# Changing a nanobody against a HIT domain-containing protein

The target is a HIT domain-containing protein from a Xanthomonadales bacterium.

Target sequence: MTTITINPKLKADTFELGQLNGQTLLLMKNSLVPWFIVLPNTHETELFKLDKSERAKLDKNIDLLSGFLVNHFKTEKLNIATIGNIVSQMHVHIIGRCVDDPFWPGVVWGQAKKTEYKKEEVERMIQLLSHEFTNHFCKALL

Starting nanobody, numbered sequentially along the chain: QVQLVESGGGLVQAEGSLRLSCLVSGDNFETLTLGWYRQAPGKQREFVARIASLGFTYYADSVRGRFTISKDNSKKTLYLQMGSLQPEDTAVYYCRLYSPNSYWGQGTQVTVSS

Modelled complex:
């Protein structure tokens, strides 16, 4: 069993929401767009090296979060990416985009514009995830 | 059969405030994603604000900090509280229900004089 620690920069930039199918689920500290990050349980830094069982969980989680974004945030376009130029720990971005979001048609990376979530908003996000994914999502306890 | 009826528009002085209302007929108001758009003469309709499920709110850059979108589930009413109004906010304001087909109200005129 692979045990991972969240990279300090990811930890600083995100709220830890919990685990989705055993993978760590984070929310970026920018409320302008709904922006999730999934951390697979691995010390590998590149997707092609990810073992098949863990990759299958990641693929399922990408699909689950994509549907969640479309259903609850009326997402018009998903942006799904791995980058890793600053944080080499494997992490996958799943981002709900709309024509009316302030970054359209550009990308969300490298932008100074942001607004912060209120604590209540993060709590509501956790509640919504828990309700949607009852047997697949375990909320963070701290 | 969903109907959207806007009200609360009018003439207001610059730096003034106005609250728009949109009465939404139909079931399940609490779960709806609703928004406001506006169209100035000679311009395309533009996004103003949206409120998604469970109260997540989104704003166009031009109105962030000045306008507040909210809803009252018991009254089945969407609100737009507009503050610090400027002449460039002059437009017909439309209520929108987000759905595969999108539903729009008839619009309400807001005119901001200098």
């Amino acid at each position: 069993m692979t045990t991972i620690t969240i990279n300090p920069k990811l930890k600083a930039d995100t709220f830890e929401l919990g685990q989705l199918n055993g993978q760590t689920l984070l929310l970026m500290k920018n409320s302008l767009v709904p922006w999730f990050i999934v951390l697979p349980n691995t010390h590998e830094t590149e997707l092609f090296k990810l073992d098949k069982s863990e990759r299958a969980k990641l693929d399922k989680n990408i699909d689950l979060l994509s549907g969640f974004l479309v259903n609850h945030f009326k997402t018009e376009k998903l942006n799904i990416a791995t980058i890793g130029n600053i944080v080499s720990q494997m992490h996958v971005h799943i981002i709900g985009r709309c024509v009316d979001d302030p970054f359209w048609p550009g990308v969300v990376w490298g932008q100074a514009k942001k607004t912060e979530y209120k604590k209540e908003e993060v709590e509501r996000m956790i509640q919504l995830l828990s309700h949607e994914f009852t047997n697949h999502f375990c909320k963070a306890l701290l | 059969q969903v109907q959207l009826v806007e009200s609360g528009g009018g003439l207001v002085q610059a730096e003034g405030s106005l609250r728009l209302s949109c009465l939404v007929s139909g079931d399940n108001f609490e779960t709806l994603t609703l928004g406001w758009y506006r169209q100035a003469p000679g311009k395309q309709r533009e996004f103003v604000a949206r409120i998604a499920s469970l109260g997540f709110t989104y704003y166009a850059d031009s109105v962030r900090g000045r306008f507040t979108i909210s809803k009252d589930n018991s009254k089945k009413t969407l609100y737009l509280q507009m503050g610090s109004l400027q002449p460039e906010d002059t437009a017909v304001y439309y209520c929108r229900l987000y759905s595969p087909n999108s539903y729009w109200g008839q619009g309400t005129q807001v005119t901001v004089s200098s």

Every structure and every effect on binding described here comes from computation, not from an experiment.

## Trial 1: Phe56 to Lys

Changing the nanobody's Phe56, in CDR2, to Lys makes the modelled interface deteriorate sharply. In the parent, here the starting design, the ring nestles among the target's Phe73, Tyr117, Glu121, Arg124 and Met125. With Lys there is no reliable placement for the nanobody. A flexible, charged chain is probably a poor substitute for a flat ring against these largely nonpolar surfaces.

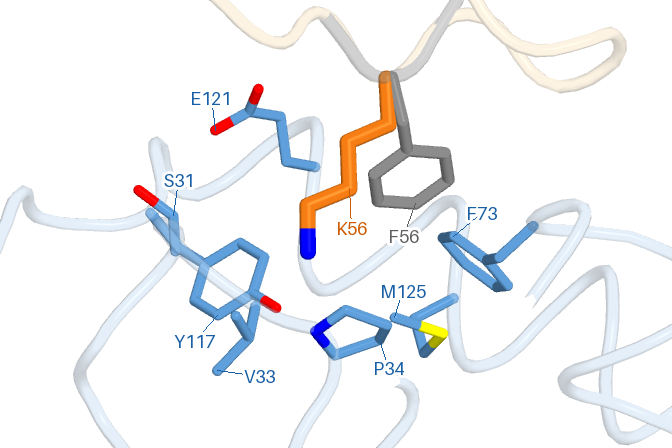
Phe56 to Lys, overlaid on the parent's pose near target Phe73, Tyr117 and Met125, with the old side chain gray, the new one orange and target residues blue. These views use one predicted model apiece and draw its polar contacts as dashes; only those that persist from model to model count as bonds in the text.

## Trial 2: Ser53 to Phe

Ser53 to Phe, also in CDR2, is expected to hurt a great deal. The small Ser only grazes the target's His72, and with Phe the model cannot settle on a binding arrangement. The ring may be too bulky to fit beside the helix carrying His72.

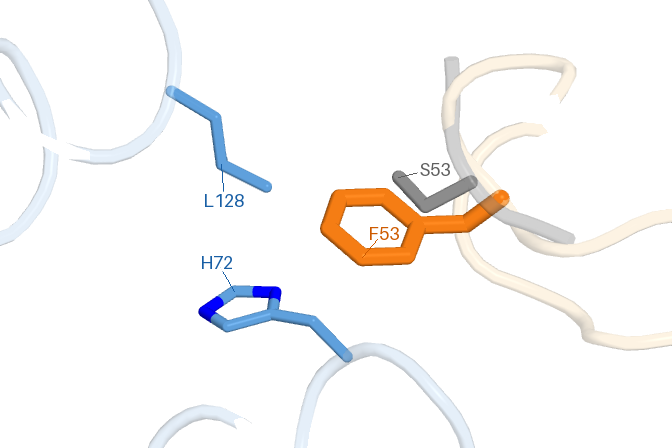
Ser53 to Phe, with target His72 and Leu128.

## Trial 3: Leu54 to Gly

For Leu54 to Gly in CDR2, the predicted effect is strongly positive. Leu rests against the target's Leu128 and makes a backbone hydrogen bond to Arg124. Gly gives up the Leu128 contact but keeps the bond. Meanwhile, the neighboring Ser53 gains hydrogen bonds with target His72, including one from backbone to backbone. Removing the side chain plausibly lets the loop settle closer to the helix, which seems worth more than the lost hydrophobic contact. This variant becomes the parent.

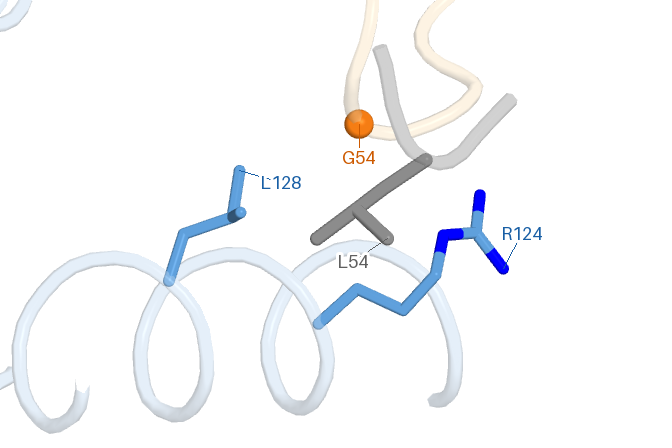
Leu54 to Gly, with target Arg124 and Leu128.

## Trial 4: Tyr58 to Val

With Tyr58 to Val in CDR2, the modelled interface deteriorates badly. Tyr lies against the target's Leu32, Pro34 and Phe73, linking a loop and a helix through one nonpolar patch. The Val variant has no dependable pose. Val is hydrophobic too, but probably too short to span the patch.

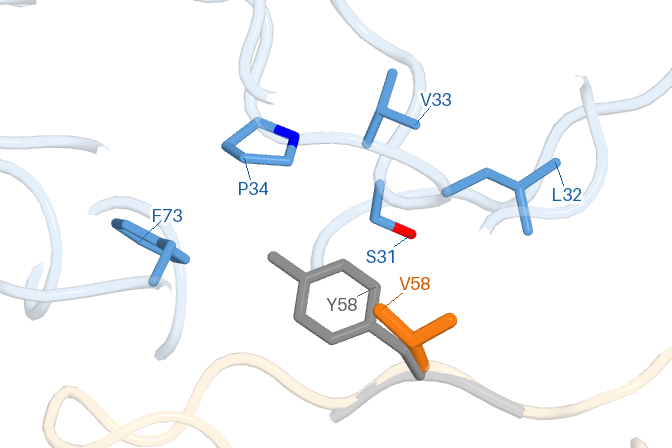
Tyr58 to Val, overlaid on the parent's pose near target Leu32, Pro34 and Phe73.

## Trial 5: Tyr58 to Arg

The predicted effect of Tyr58 to Arg is strongly negative. Arg keeps the contact with target Leu32 but leaves Pro34 and Phe73 for the loop from Asp100 to Pro102, forming a salt bridge and a hydrogen bond with Asp100. Elsewhere, the nanobody's Arg96 gains salt bridges with target Glu76 and Asp100, and its Arg50 bonds to the Phe73 backbone, while its Phe56 loses touch with Tyr117. The new polar contacts apparently cannot make up for the lost aromatic packing.

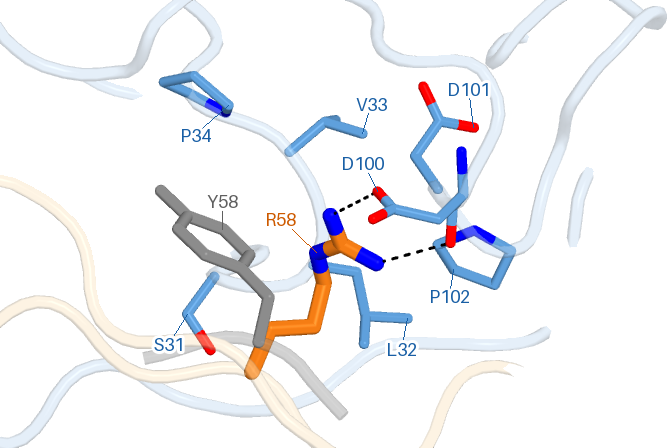
Tyr58 to Arg, with target Leu32, Pro34, Asp100 and Pro102.

## Trial 6: Arg50 to Leu and Tyr58 to Val

Together, Arg50 to Leu and Tyr58 to Val in CDR2 are expected to hurt severely. The parent's Arg50 touches target Cys98 and forms a salt bridge with Asp100, while Tyr58 covers its nonpolar patch. The variant cannot be placed with any certainty. Val58 does similar damage alone, so this says little about Leu50.

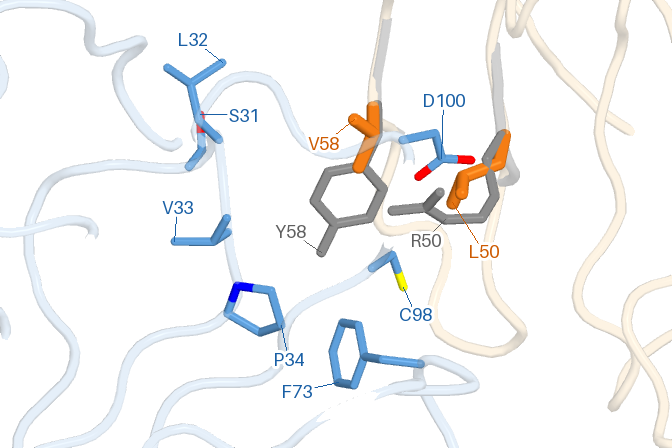
Arg50 to Leu and Tyr58 to Val, overlaid on the parent's pose near target Leu32, Phe73, Cys98 and Asp100.

## Trial 7: Thr33 to Val

Changing Thr33 to Val in CDR1 improves the modelled interface. Both residues sit against the target's Lys74. Val keeps the shape of Thr but swaps its hydroxyl for a methyl, which may better suit the hydrocarbon stretch of the lysine. Nearby, the nanobody's Ser53 trades a hydrogen bond to the His72 backbone for closer packing on that residue, keeping the backbone-to-backbone bond. Val33 joins Gly54 in the new parent.

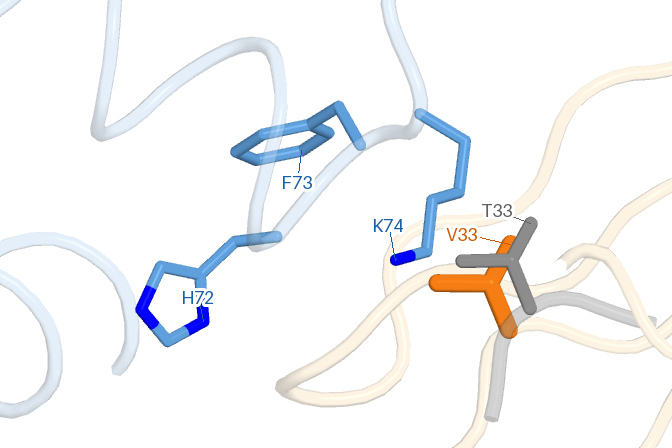
Thr33 to Val, with target His72, Phe73 and Lys74.

## Trial 8: Gly55 to Tyr and Phe56 to Leu

Pairing Gly55 to Tyr with Phe56 to Leu in CDR2 has a large negative predicted effect. Gly55 only brushes the target's Arg124, whereas Phe56 is well surrounded, and the variant yields no trustworthy arrangement. Added bulk at 55, the missing ring at 56, or both could be responsible.

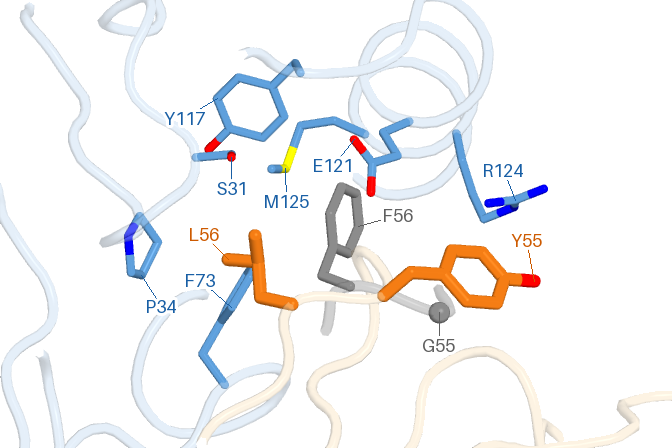
Gly55 to Tyr and Phe56 to Leu, with target Phe73, Tyr117, Arg124 and Met125.

## Trial 9: Tyr98 to Thr

In CDR3, Tyr98 to Thr is expected to hurt considerably. Tyr leans on the target's Lys74, the same residue that the nanobody's Val33 touches. With Thr, the position of the nanobody becomes uncertain. An aromatic face is a good partner for a long lysine side chain, and Thr probably lacks the reach and surface to replace it.

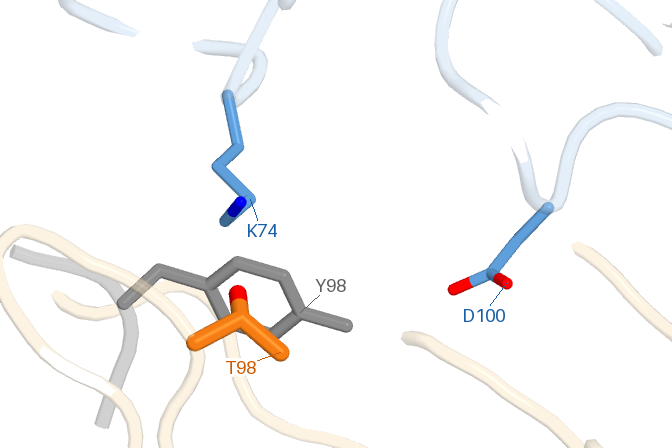
Tyr98 to Thr, with target Lys74 and Asp100.

## Trial 10: Tyr58 to Trp

When Tyr58 changes to Trp, the modelled interface deteriorates, though less than with Val or Arg. Trp retains contact with target Leu32 and Phe73 and adds hydrogen bonding to the backbone of Ser31 and Leu32, but loses Pro34. This suggests that the patch prefers an aromatic ring, and that Tyr fits its shape better.

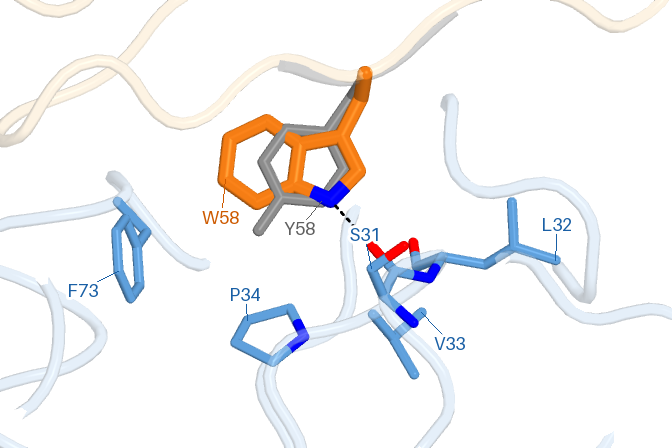
Tyr58 to Trp, with target Ser31, Leu32, Pro34 and Phe73.

## Trial 11: Val33 to Gln

Val33 to Gln in CDR1 has a markedly negative predicted effect. Val sits against target Lys74, while Gln leaves the model without a convincing complex. A longer, polar side chain may be hard to accommodate where compact Thr and Val both fit.

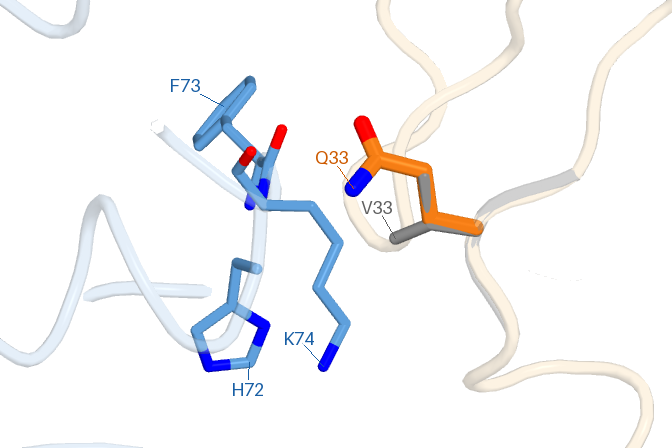
Val33 to Gln, overlaid on the parent's pose near target His72, Phe73 and Lys74.

## Trial 12: Ser53 to Thr and Phe56 to Ser

The modelled interface deteriorates greatly when Ser53 to Thr is combined with Phe56 to Ser. In the parent, these CDR2 residues hold target His72 and the site around Phe73 and Met125, respectively. No reliable pose emerges for the variant. Losing the ring is the likelier cause, given the result with Lys56, but the two changes cannot be separated.

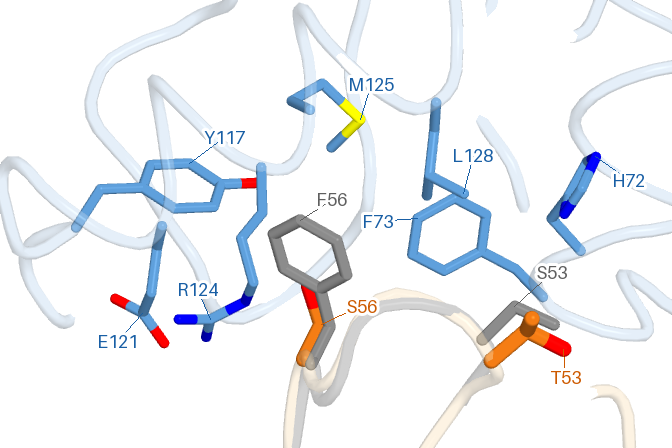
Ser53 to Thr and Phe56 to Ser, overlaid on the parent's pose near target His72, Phe73, Tyr117 and Met125.

## Trial 13: Val33 to Tyr

Val33 to Tyr is expected to hurt substantially. Tyr still meets target Lys74, and it also reaches Phe73, touching it and hydrogen bonding to its backbone. These added contacts do not explain the loss. As with Gln, the larger side chain may crowd a spot suited to something small.

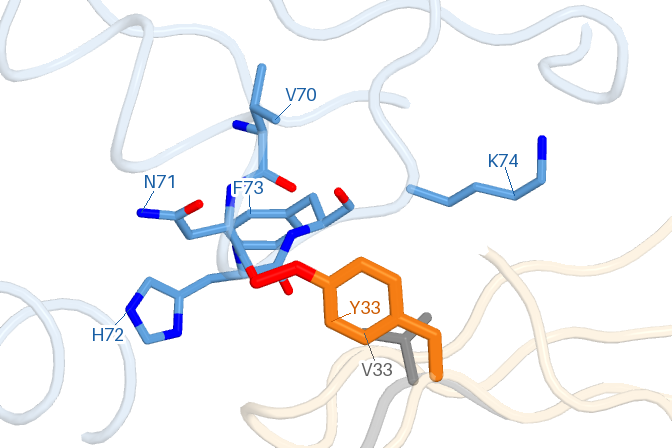
Val33 to Tyr, with target His72, Phe73 and Lys74.

## Trial 14: Phe56 to Leu

On its own, Phe56 to Leu has a strongly negative predicted effect. The parent's fit against target Phe73, Tyr117 and Met125 gives way to an uncertain placement. Hydrophobic character alone seems insufficient without the broad, flat ring. This change could also account for the result of trial 8, leaving the effect of Tyr55 unknown.

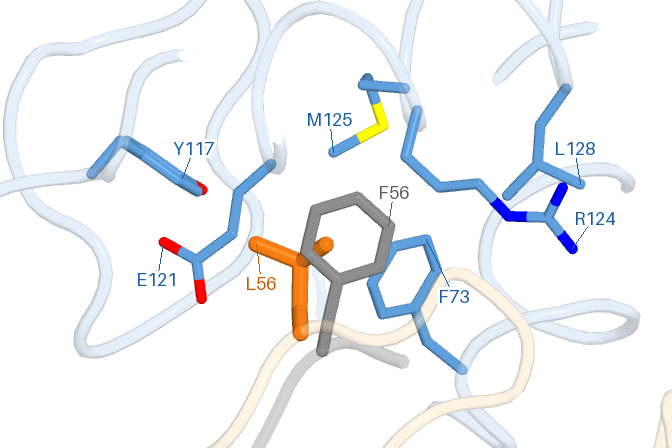
Phe56 to Leu, with target Phe73, Tyr117, Glu121, Arg124 and Met125.

## Trial 15: Phe56 to His

With Phe56 to His, the modelled interface deteriorates steeply. His keeps a flat ring, yet the model again finds no credible way to seat the nanobody. That ring is smaller and more polar, so the site beside target Phe73 and Met125 appears to need size, flatness and nonpolar character together.

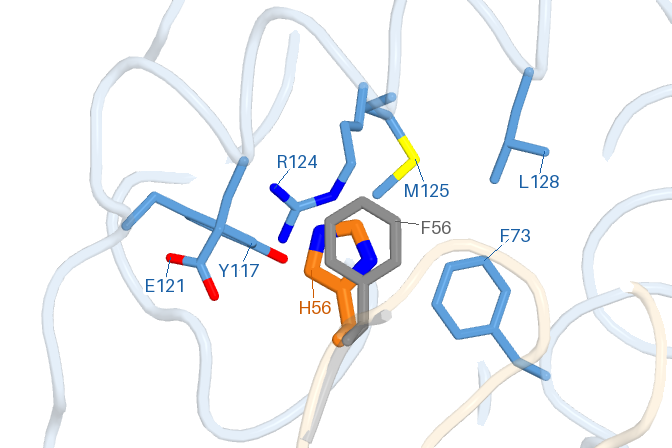
Phe56 to His, overlaid on the parent's pose near target Phe73, Tyr117 and Met125.

## Trial 16: Arg50 to Lys and Ser53 to Val

Arg50 to Lys with Ser53 to Val, both in CDR2, is expected to help. Lys gives up Arg's contact with target Cys98 and its salt bridge with Asp100, and instead hydrogen bonds to the Phe73 backbone. Val keeps the packing and the backbone-to-backbone bond that Ser makes with target His72, a bond that needs no hydroxyl. Neither change is tested alone, so the credit belongs to the pair, and both pass into the new parent.

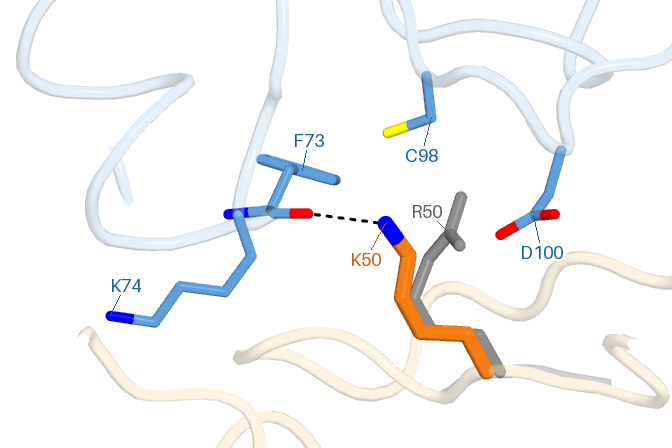
Arg50 to Lys, with target Phe73, Lys74, Cys98 and Asp100.

## Trial 17: Gly55 to Ser

Gly55 to Ser in CDR2 leaves the modelled interface essentially unchanged. Like Gly, Ser only skims the target's Arg124, so there seems to be room for a small side chain but little for it to do. The parent keeps Gly55.

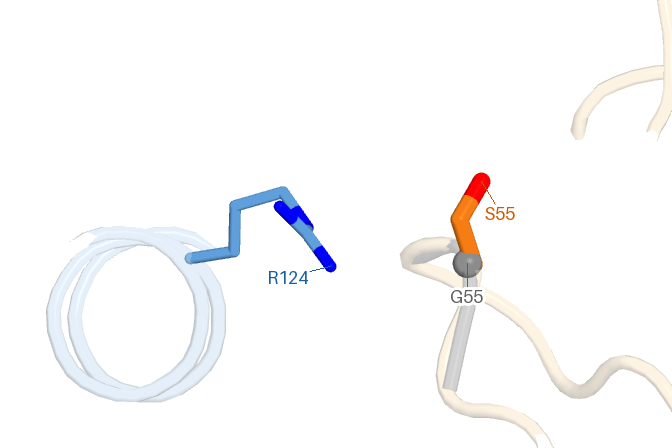
Gly55 to Ser, with target Arg124.

## What this target wants

The best design comes from trial 16 and carries Thr33 to Val, Arg50 to Lys, Ser53 to Val and Leu54 to Gly. Its modelled interface is greatly improved over the start, and is predicted with confidence.

Final nanobody: QVQLVESGGGLVQAEGSLRLSCLVSGDNFETLVLGWYRQAPGKQREFVAKIAVGGFTYYADSVRGRFTISKDNSKKTLYLQMGSLQPEDTAVYYCRLYSPNSYWGQGTQVTVSS

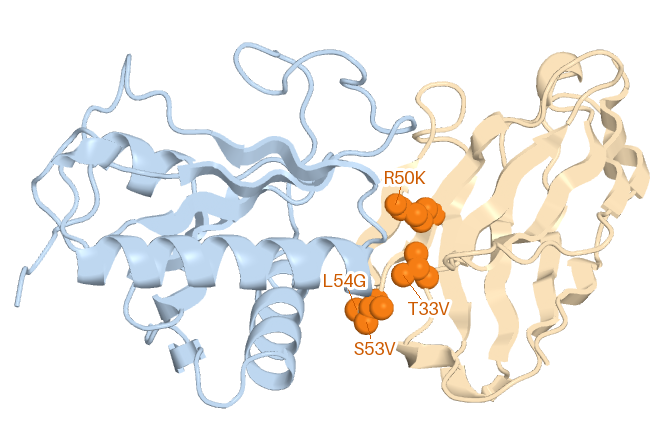
The final complex, with the target pale blue, the nanobody pale orange and side chains that differ from the start as orange spheres.

The predictions favor an interface built on the nanobody's aromatic residues. Phe56 sits among target Phe73, Tyr117, Glu121, Arg124 and Met125, and Tyr58 covers target Leu32, Pro34 and Phe73. Tyr98 meets target Lys74, as does position 33, where compact, nonpolar Val does best.

In the rest of CDR2, they favor Gly54 and a small residue at 53, with backbone hydrogen bonds to target Arg124 and His72, respectively. Val53 works in combination with Lys50, which bonds to the target's Phe73 backbone, and position 55 accepts Gly or Ser. The framework adds contacts that no trial tests: Tyr37 and Phe47 with target Asp100, and Asp61 in a salt bridge with target Lys113.

The predictions argue against large side chains at nanobody positions 33 and 53, and against trading its aromatic contacts for extra hydrogen bonds or salt bridges. Every replacement tried for Phe56, Tyr58 or Tyr98 is expected to hurt.